# Tuning a minibinder against a HAD-IA family hydrolase

The target is a HAD-IA family hydrolase from Eubacteriales, possibly a single domain of the full protein. Its binding site combines a helix bearing aromatic and charged side chains with nonpolar patches on nearby helices and loops.

Target sequence: MKYDAVIFDVSDTLIEYSPNYAQIYGDRLRGLGYQISDKKAKEISKEVNWAIGRQTHKEQCGSPSISEEELIKLLDETALLCITNNKDSIKSHMKTLNKVEIPKQEMKIITGVFDVLNILKCNYRLGIVSNHYTWLMEYLKESGLAAYFESIIISEVVGVAKPNIRIMQIILDELQLEANKCLYVGDQPLDVLCSKQIGMDCVWINPDNVNLPISIPFNEDYRIDELSELLNIL

Starting minibinder, 75 residues: MLKFETPAQMYMEMVYLLEDFIRVVEKGLEVPGIDVEEAKQLLKDAKEEFKDDPEKKKGVDKFEKILKKYEELQQ

Backbone model:
Amino acid sequence: MKYDAVIFDVSDTLIEYSPNYAQIYGDRLRGLGYQISDKKAKEISKEVNWAIGRQTHKEQCGSPSISEEELIKLLDETALLCITNNKDSIKSHMKTLNKVEIPKQEMKIITGVFDVLNILKCNYRLGIVSNHYTWLMEYLKESGLAAYFESIIISEVVGVAKPNIRIMQIILDELQLEANKCLYVGDQPLDVLCSKQIGMDCVWINPDNVNLPISIPFNEDYRIDELSELLNIL
Amino acid sequence: MLKFETPAQMYMEMVYLLEDFIRVVEKGLEVPGIDVEEAKQLLKDAKEEFKDDPEKKKGVDKFEKILKKYEELQQ
């Protein structure tokens, strides 16, 4: 076996959200009168996730934390910039969106995840690295996911977040493994960058077959559409 | 001013700025808040830091090229 451990992101890898960001921001822009295809909504959601990672990085590098209200405004502006460059329109739209609540999201375990984990645990040590709040741990325990994982690293718990590769070093230290013995599984371009930068191999879950941003100097080692395809790799 | 605990954080900042510049130069989008002088300083620091890392040097070279194109558009 090439790998001793398989390490997973959580959001959009093991769990999904309803509504997801494509639905949330697609609907927000449709409410302004724009025609937003499902494909465009997914592209917007990827830009939104990139912006979240950017803000997390800035805070890890000494920028002051921003409020939830400020984050919502940042993400609304990010979404608007995907469809228009007109500054007056953006300013007007931001005022309208500020009055519209962001819907509450419900978490669900992605169909088939337990089946995959039941198979993988037979031959691989399993871990989690997630940019998330402390309360995720209780969800992982109550849902039955936590029992599969030898090590679970949650950014708010450890005080370090992706893209800071120290979070990857934390799980390597807990597992007492070298990076080249680990396979990282995630769905965001940032996951590819962070895992490859520390020397792990990387599976990128990419059902929409989008390209990595050209700025990322690494490529994933494997590309899959759904988690069950890991069984063909491992 | 951002402070980098590790070289990896410096590289990550370069990646984020590179994407900002690509959005302007190649996609014709506006990106508010770009500080060109800070980007030039980052380029200088990244050239020294990653001179012996072939994969990261490729990223530094891309950053340098797009920054030059960005400056040409601002003229």
């Amino acid at each position: 076996m090439k790998y001793d451990a398989v390490i997973f992101d959580v959001s959009d890898t093991l769990i999904e959200y309803s509504p997801n960001y494509a639905q949330i921001y697609g609907d927000r822009l449709r409410g302004l009168g724009y025609q937003i295809s499902d494909k465009k909504a997914k592209e917007i959601s990827k830009e939104v996730n990139w912006a979240i990672g950017r803000q997390t990085h800035k805070e890890q590098c000494g920028s002051p934390s921003i409020s939830e209200e400020e984050l919502i405004k940042l993400l609304d502006e990010t979404a608007l910039l995907c469809i228009t460059n007109n500054k007056d329109s953006i300013k007007s739209h931001m005022k309208t969106l500020n009055k519209v609540e962001i819907p509450k999201q419900e978490m669900k375990i992605i169909t088939g995840v337990f089946d995959v984990l039941n198979i993988l645990k037979c031959n691989y040590r399993l871990g989690i690295v997630s940019n998330h709040y402390t309360w995720l741990m209780e969800y992982l325990k109550e849902s039955g996911l936590a029992a599969y994982f030898e090590s679970i690293i949650i950014s708010e718990v450890v005080g370090v977040a992706k893209p800071n590769i120290r979070i990857m070093q934390i799980i390597l230290d807990e597992l007492q493994l070298e990076a080249n013995k680990c396979l990282y599984v995630g769905d965001q371009p940032l996951d590819v960058l962070c895992s490859k930068q520390i020397g792990m191999d990387c599976v990128w879950i990419n059902p929409d077959n989008v390209n990595l941003p050209i700025s990322i100097p690494f490529n994933e080692d494997y590309r899959i559409d759904e988690l069950s395809e890991l069984l063909n790799i491992l | 001013m951002l402070k980098f605990e590790t070289p990896a954080q410096m590289y990550m900042e370069m990646v984020y700025l590179l994407e900002d510049f690509i959005r302007v130069v190649e996609k014709g989008l506006e990106v508010p808040g770009i500080d060109v002088e800070e980007a030039k300083q980052l380029l200088k620091d990244a050239k020294e830091e990653f001179k012996d890392d072939p994969e990261k040097k490729k990223g530094v070279d891309k950053f340098e090229k797009i920054l030059k194109k960005y400056e040409e558009l601002q003229q």

All structures and binding changes here are computational predictions, not measurements. Each candidate mutates the best binder so far, called the reference, and is compared with it.

## The first helix

Q: Is Tyr16→Ile predicted to strengthen or weaken binding?

A: It is predicted to weaken it greatly. The tyrosine lies against target Trp50, Gly53, Arg54 and His57 and hydrogen-bonds to the backbone there. Isoleucine reaches only Arg54 and His57, probably because it is shorter, and has no hydroxyl to offer.

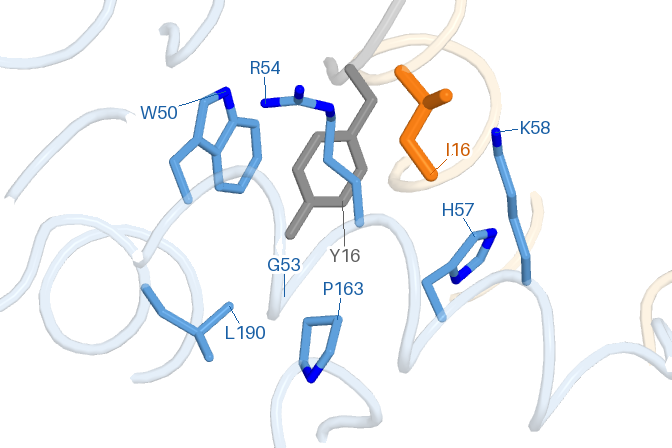
Tyr16→Ile near target Trp50, Gly53, Arg54 and His57, with the old side chain gray, the new one orange and target residues blue. Each close-up shows one of several predicted models, with close polar atoms joined by dashes; a bond that most other predictions lack is treated as absent in the text.

Q: True or false: Glu13→Pro + Tyr16→Glu changes predicted binding very little.

A: False; it deteriorates sharply, and the binder cannot be placed reliably. Glu13's salt bridge to target Arg54 is removed along with the tyrosine ring, and proline may also distort the helix.

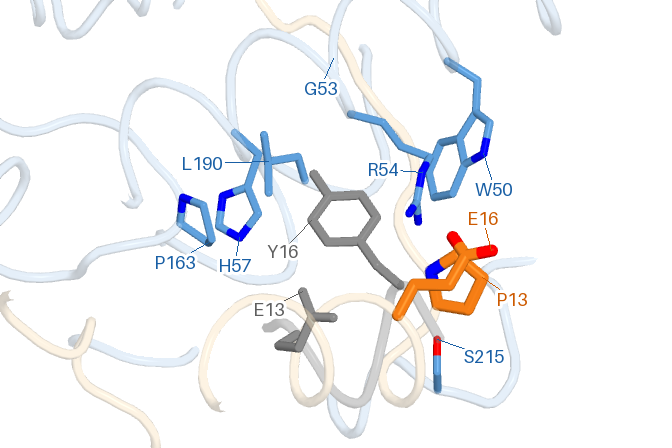
Glu13→Pro + Tyr16→Glu with target Trp50, Arg54 and His57.

Q: Is the binder improved by Ala8→Leu + Gln9→Glu?

A: It appears so; predicted binding improves, and both mutations enter the reference. Where alanine touches target Ile165, leucine meets Pro163, Leu193, Cys194 and Gln197. Glu9 keeps glutamine's contacts with target Cys61 and Asn164 and adds His57 and Pro163. Filling a largely nonpolar pocket plausibly helps, but neither mutation is tested alone.

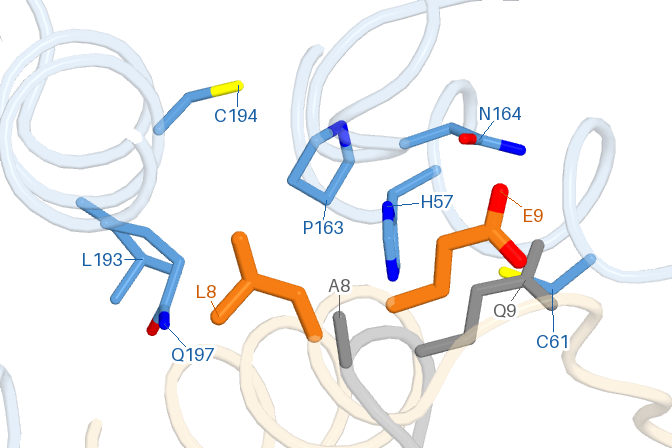
Ala8→Leu + Gln9→Glu among target His57, Pro163, Leu193 and Gln197.

## Flanking loops and nearby helix positions

Q: Is Glu30→Asp + Glu38→Arg expected to strengthen or weaken binding?

A: It is expected to weaken it severely, with no dependable placement. In the reference, Glu30 rests on target Leu81 and Glu38 has no steady partner. Arginine might be repelled by nearby target Lys58, though either mutation could be responsible.

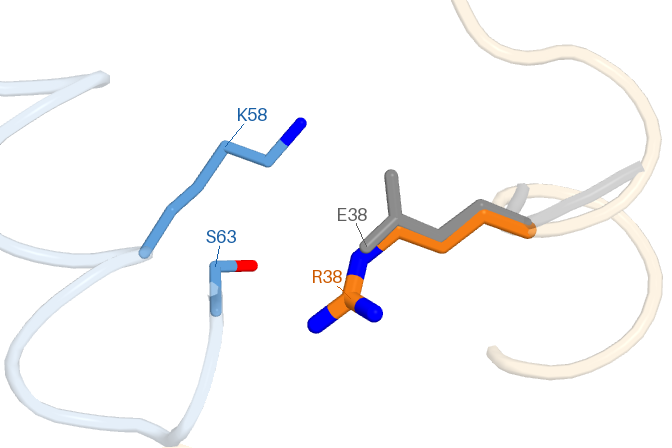
Glu38→Arg, laid onto the reference pose, near target Lys58 and Ser63.

Q: True or false: Phe4→Met + Asp20→Glu makes little difference to modelled binding.

A: False; it worsens greatly, and the binder's position becomes uncertain. Phe4 ordinarily covers target Cys61, while Asp20 forms a salt bridge with target Arg54. The replacements preserve nonpolar character and charge respectively, so shape or length may matter at one or both positions.

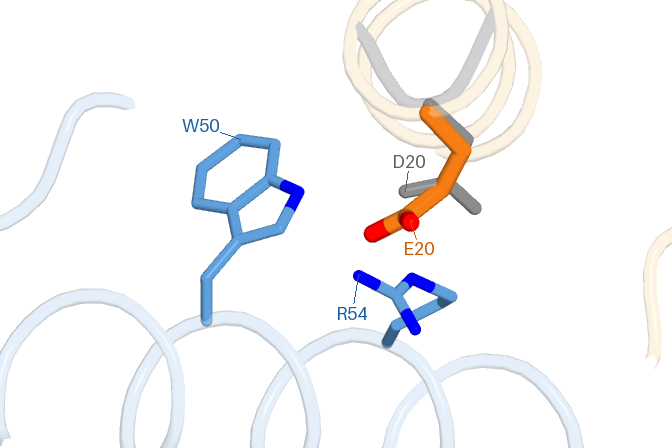
Asp20→Glu, overlaid on the reference pose, beside target Trp50 and Arg54.

Q: Does Glu5→Trp improve the binder?

A: It appears not; predicted binding is far worse, and no convincing complex emerges. Glu5 hydrogen-bonds to target Asn164, a polar setting that may not accommodate a bulky ring.

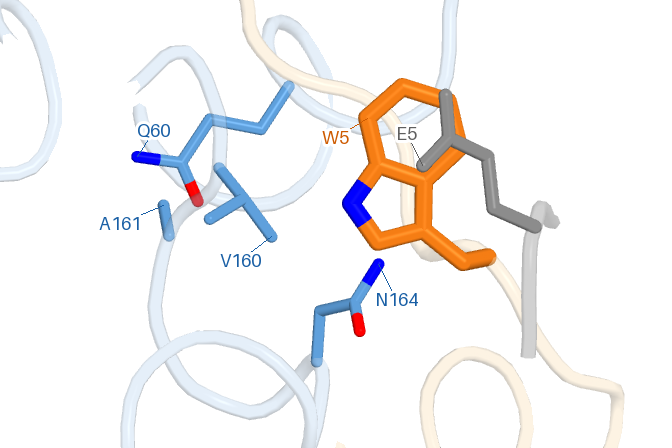
Glu5→Trp, superimposed on the reference pose, near target Val160, Ala161 and Asn164.

Q: Is Val15→Met + Asp20→Gln predicted to tighten or loosen binding?

A: It is predicted to loosen it greatly, leaving the pose unresolved. Val15 fits against target Pro213 and Ile216, where methionine may be too long, and glutamine lacks the charge that pairs Asp20 with target Arg54. The two effects cannot be separated.

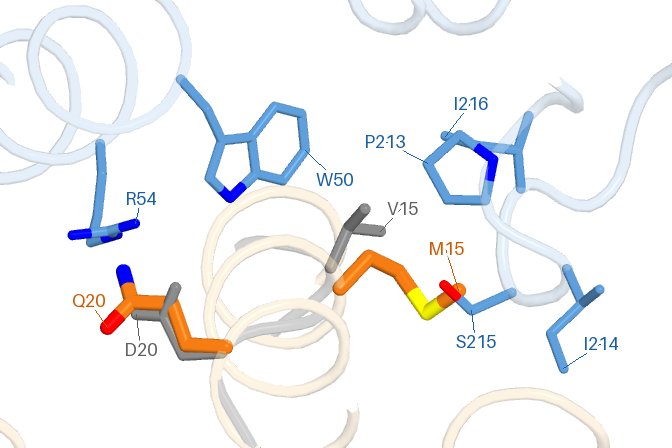
Val15→Met + Asp20→Gln, laid onto the reference pose, with target Arg54, Pro213 and Ile216.

Q: True or false: Glu30→Ser leaves computed binding nearly unchanged.

A: False; it improves, and Ser30 joins the reference. Both residues touch target Leu81, so the contacts do not explain the gain. A small, neutral residue may sit more comfortably beside leucine than a charged one.

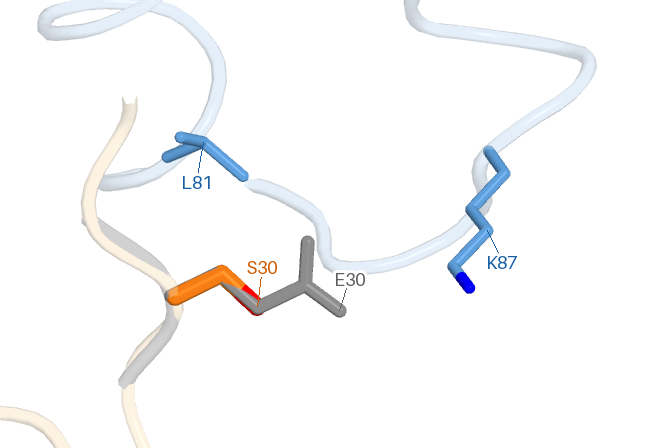
Glu30→Ser near target Leu81 and Lys87.

Q: Is the binder improved by Glu38→Leu?

A: It appears not; predicted binding falls steeply. In the current reference, Glu38 on the second helix forms a salt bridge with target Lys58. Leucine finds no lasting contact, and binder Leu2 also loses touch with that lysine, suggesting that the charge pair steadies this edge.

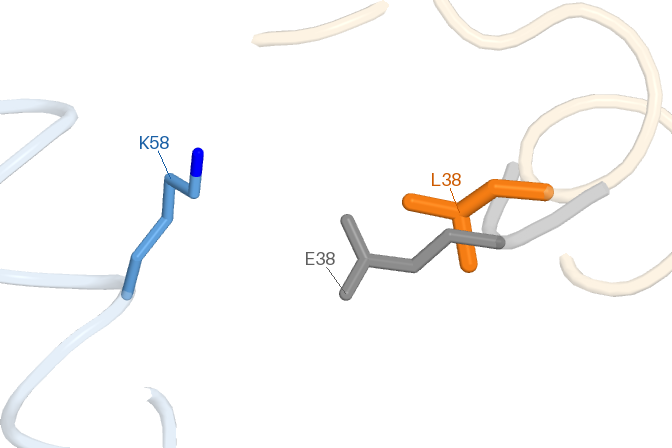
Glu38→Leu beside target Lys58.

## The nonpolar face and its rim

Q: Is Val15→Ile predicted to strengthen or weaken binding?

A: It is predicted to weaken it greatly. Valine's fit against target Pro213 and Ile216 gives way to glancing contacts with Leu193 and Ser215, and binder Glu38 loses its salt bridge. Even one extra carbon seems hard to accommodate.

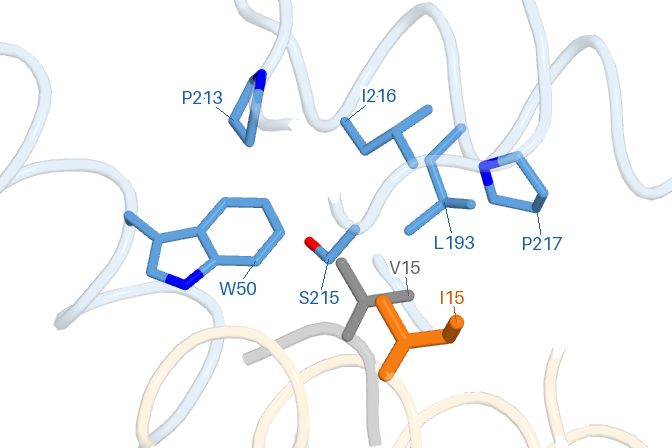
Val15→Ile among target Leu193, Pro213, Ser215 and Ile216.

Q: True or false: Phe21→Leu + Lys62→Tyr changes predicted binding very little.

A: True, so the reference stays. Neither residue at position 21 steadily engages the target. On the third helix, tyrosine keeps Lys62's contact with target Ile214 but drops the hydrogen bond to its backbone, which may be dispensable.

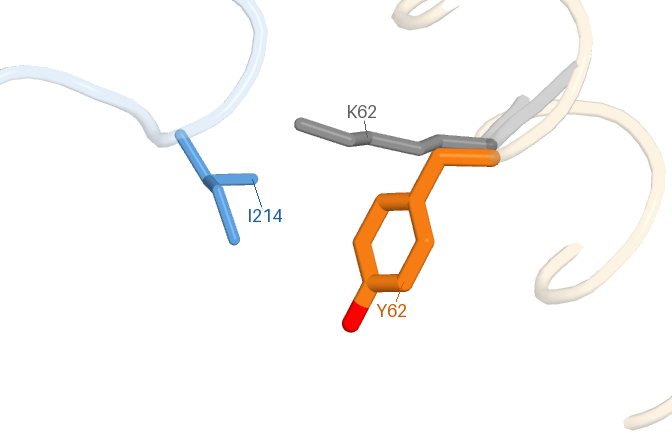
Lys62→Tyr beside target Ile214.

Q: Does Leu8→Tyr + Pro32→Gln improve the binder?

A: It appears not; modelled binding is much worse. Tyrosine loses target Pro163 and Leu193 and meets only Ile165 and Gln197, perhaps being too large for the pocket. Loop residue Pro32 nestles against target Leu74, Glu77 and Leu81, whereas glutamine merely grazes Glu77. Either loss of nonpolar contact could matter.

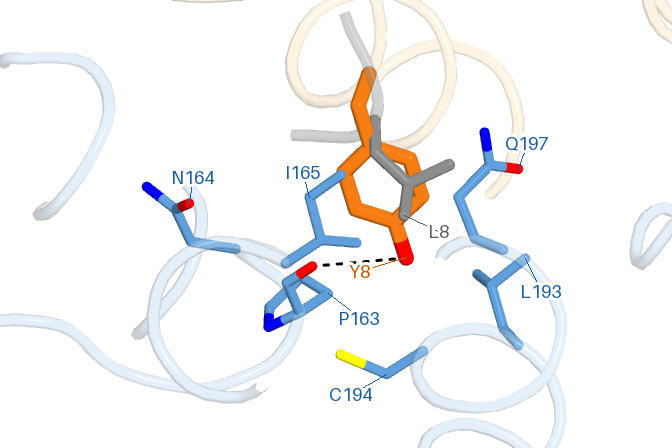
Leu8→Tyr among target Pro163, Ile165, Leu193 and Gln197.

Q: Is Ile22→Pro expected to strengthen or weaken binding?

A: It is expected to weaken it sharply. Isoleucine's contact with target Ile214 disappears, and binder Ser30 and Pro32 lose target Leu81 and Leu74, respectively. Proline cannot donate a backbone hydrogen bond, so it may disturb the first helix and the loop beyond.

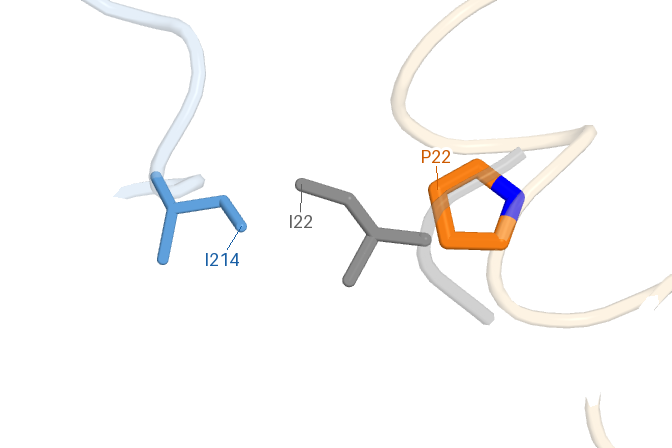
Ile22→Pro near target Ile214.

Q: True or false: Lys3→Leu + Met12→Tyr has little effect on computed binding.

A: False; it deteriorates greatly, with no trustworthy pose. Lys3 bonds to target Cys61 backbone to backbone, as leucine could in principle. Flexible Met12 fits among target His57, Pro163, Leu190 and Leu193, making a rigid ring there the likelier cause, though this is unproven.

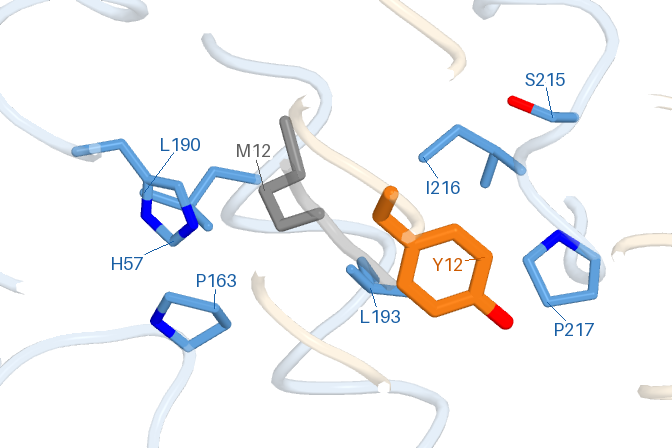
Met12→Tyr, overlaid on the reference pose, among target His57, Pro163, Leu190 and Leu193.

Q: Is the binder improved by Leu18→Phe?

A: It appears not; predicted binding is far weaker. Leucine only brushes target Ile214 and Ser215. Phenylalanine meets Ser215 more fully, but binder Val15 loses target Pro213 and binder Ser30 loses target Leu81, as though the ring nudges the binder out of place.

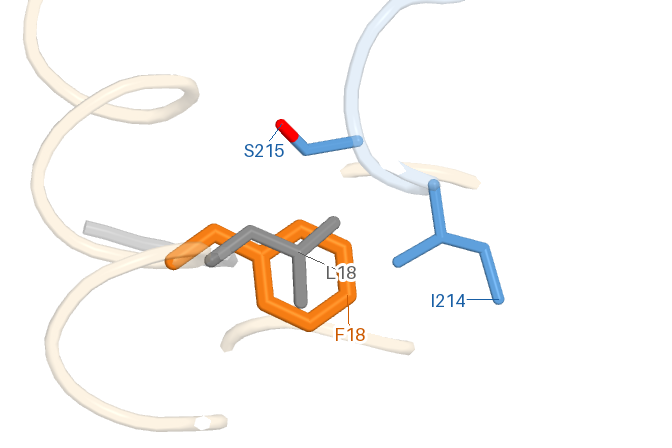
Leu18→Phe beside target Ile214 and Ser215.

Q: Is Thr6→Asp + Leu67→Phe predicted to strengthen or weaken binding?

A: It is predicted to strengthen it, and both mutations are kept. Threonine hardly reaches target Asn164, while aspartate settles against it. Binder Leu8 and Tyr11 also gain contacts with target Cys194 and Leu193, respectively. Aspartate may stabilize the start of the first helix, while position 67, with no steady target contact before or after, could act through the fold. Neither can be credited alone.

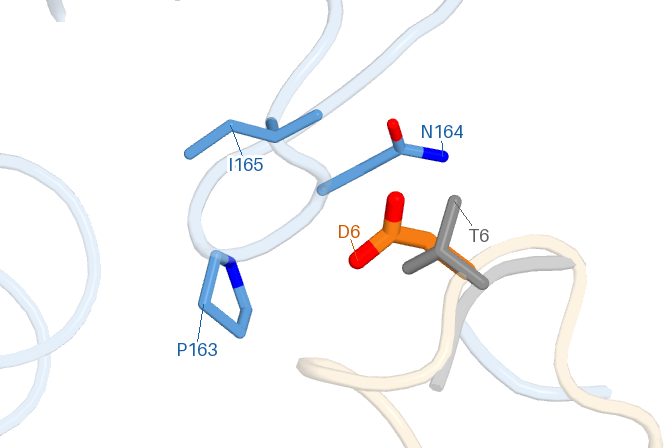
Thr6→Asp near target Pro163, Asn164 and Ile165.

## The whole interface

The best design carries Thr6→Asp + Ala8→Leu + Gln9→Glu + Glu30→Ser + Leu67→Phe. Its interface is confidently modelled, and it is predicted to bind far better than the start.

Final sequence: MLKFEDPLEMYMEMVYLLEDFIRVVEKGLSVPGIDVEEAKQLLKDAKEEFKDDPEKKKGVDKFEKIFKKYEELQQ

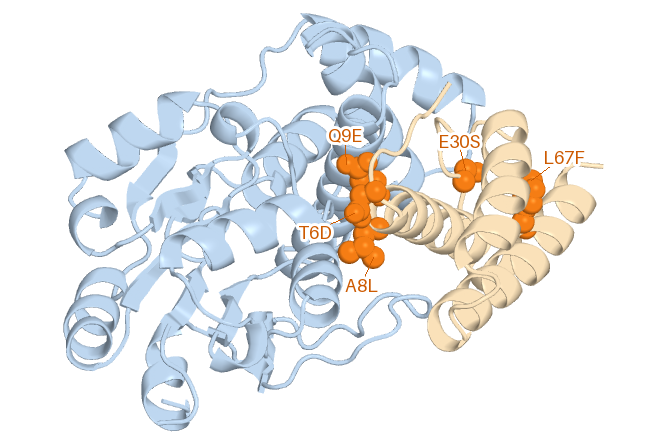
The final complex, with the target pale blue, the binder pale orange and the mutated side chains as orange spheres.

The predictions favor a first helix with closely fitted side chains: tyrosine at 16 against target Trp50 and Gly53, and compact valine at 15 against target Pro213 and Ile216. Less directly, paired mutations support leucine at 8 and flexible methionine at 12 around target Pro163 and Leu193.

Around that core, they favor small, neutral Ser30 beside target Leu81, Glu5 near target Asn164 and Glu38 opposite target Lys58. Binder Asp6, Glu9, Asp20, Pro32 and Phe67 are also worth keeping, though each is tested only in a pair. They disfavor proline within the first helix, loss of these acidic groups, and extra bulk at positions 15 and 18, and possibly beyond Leu8 and Met12.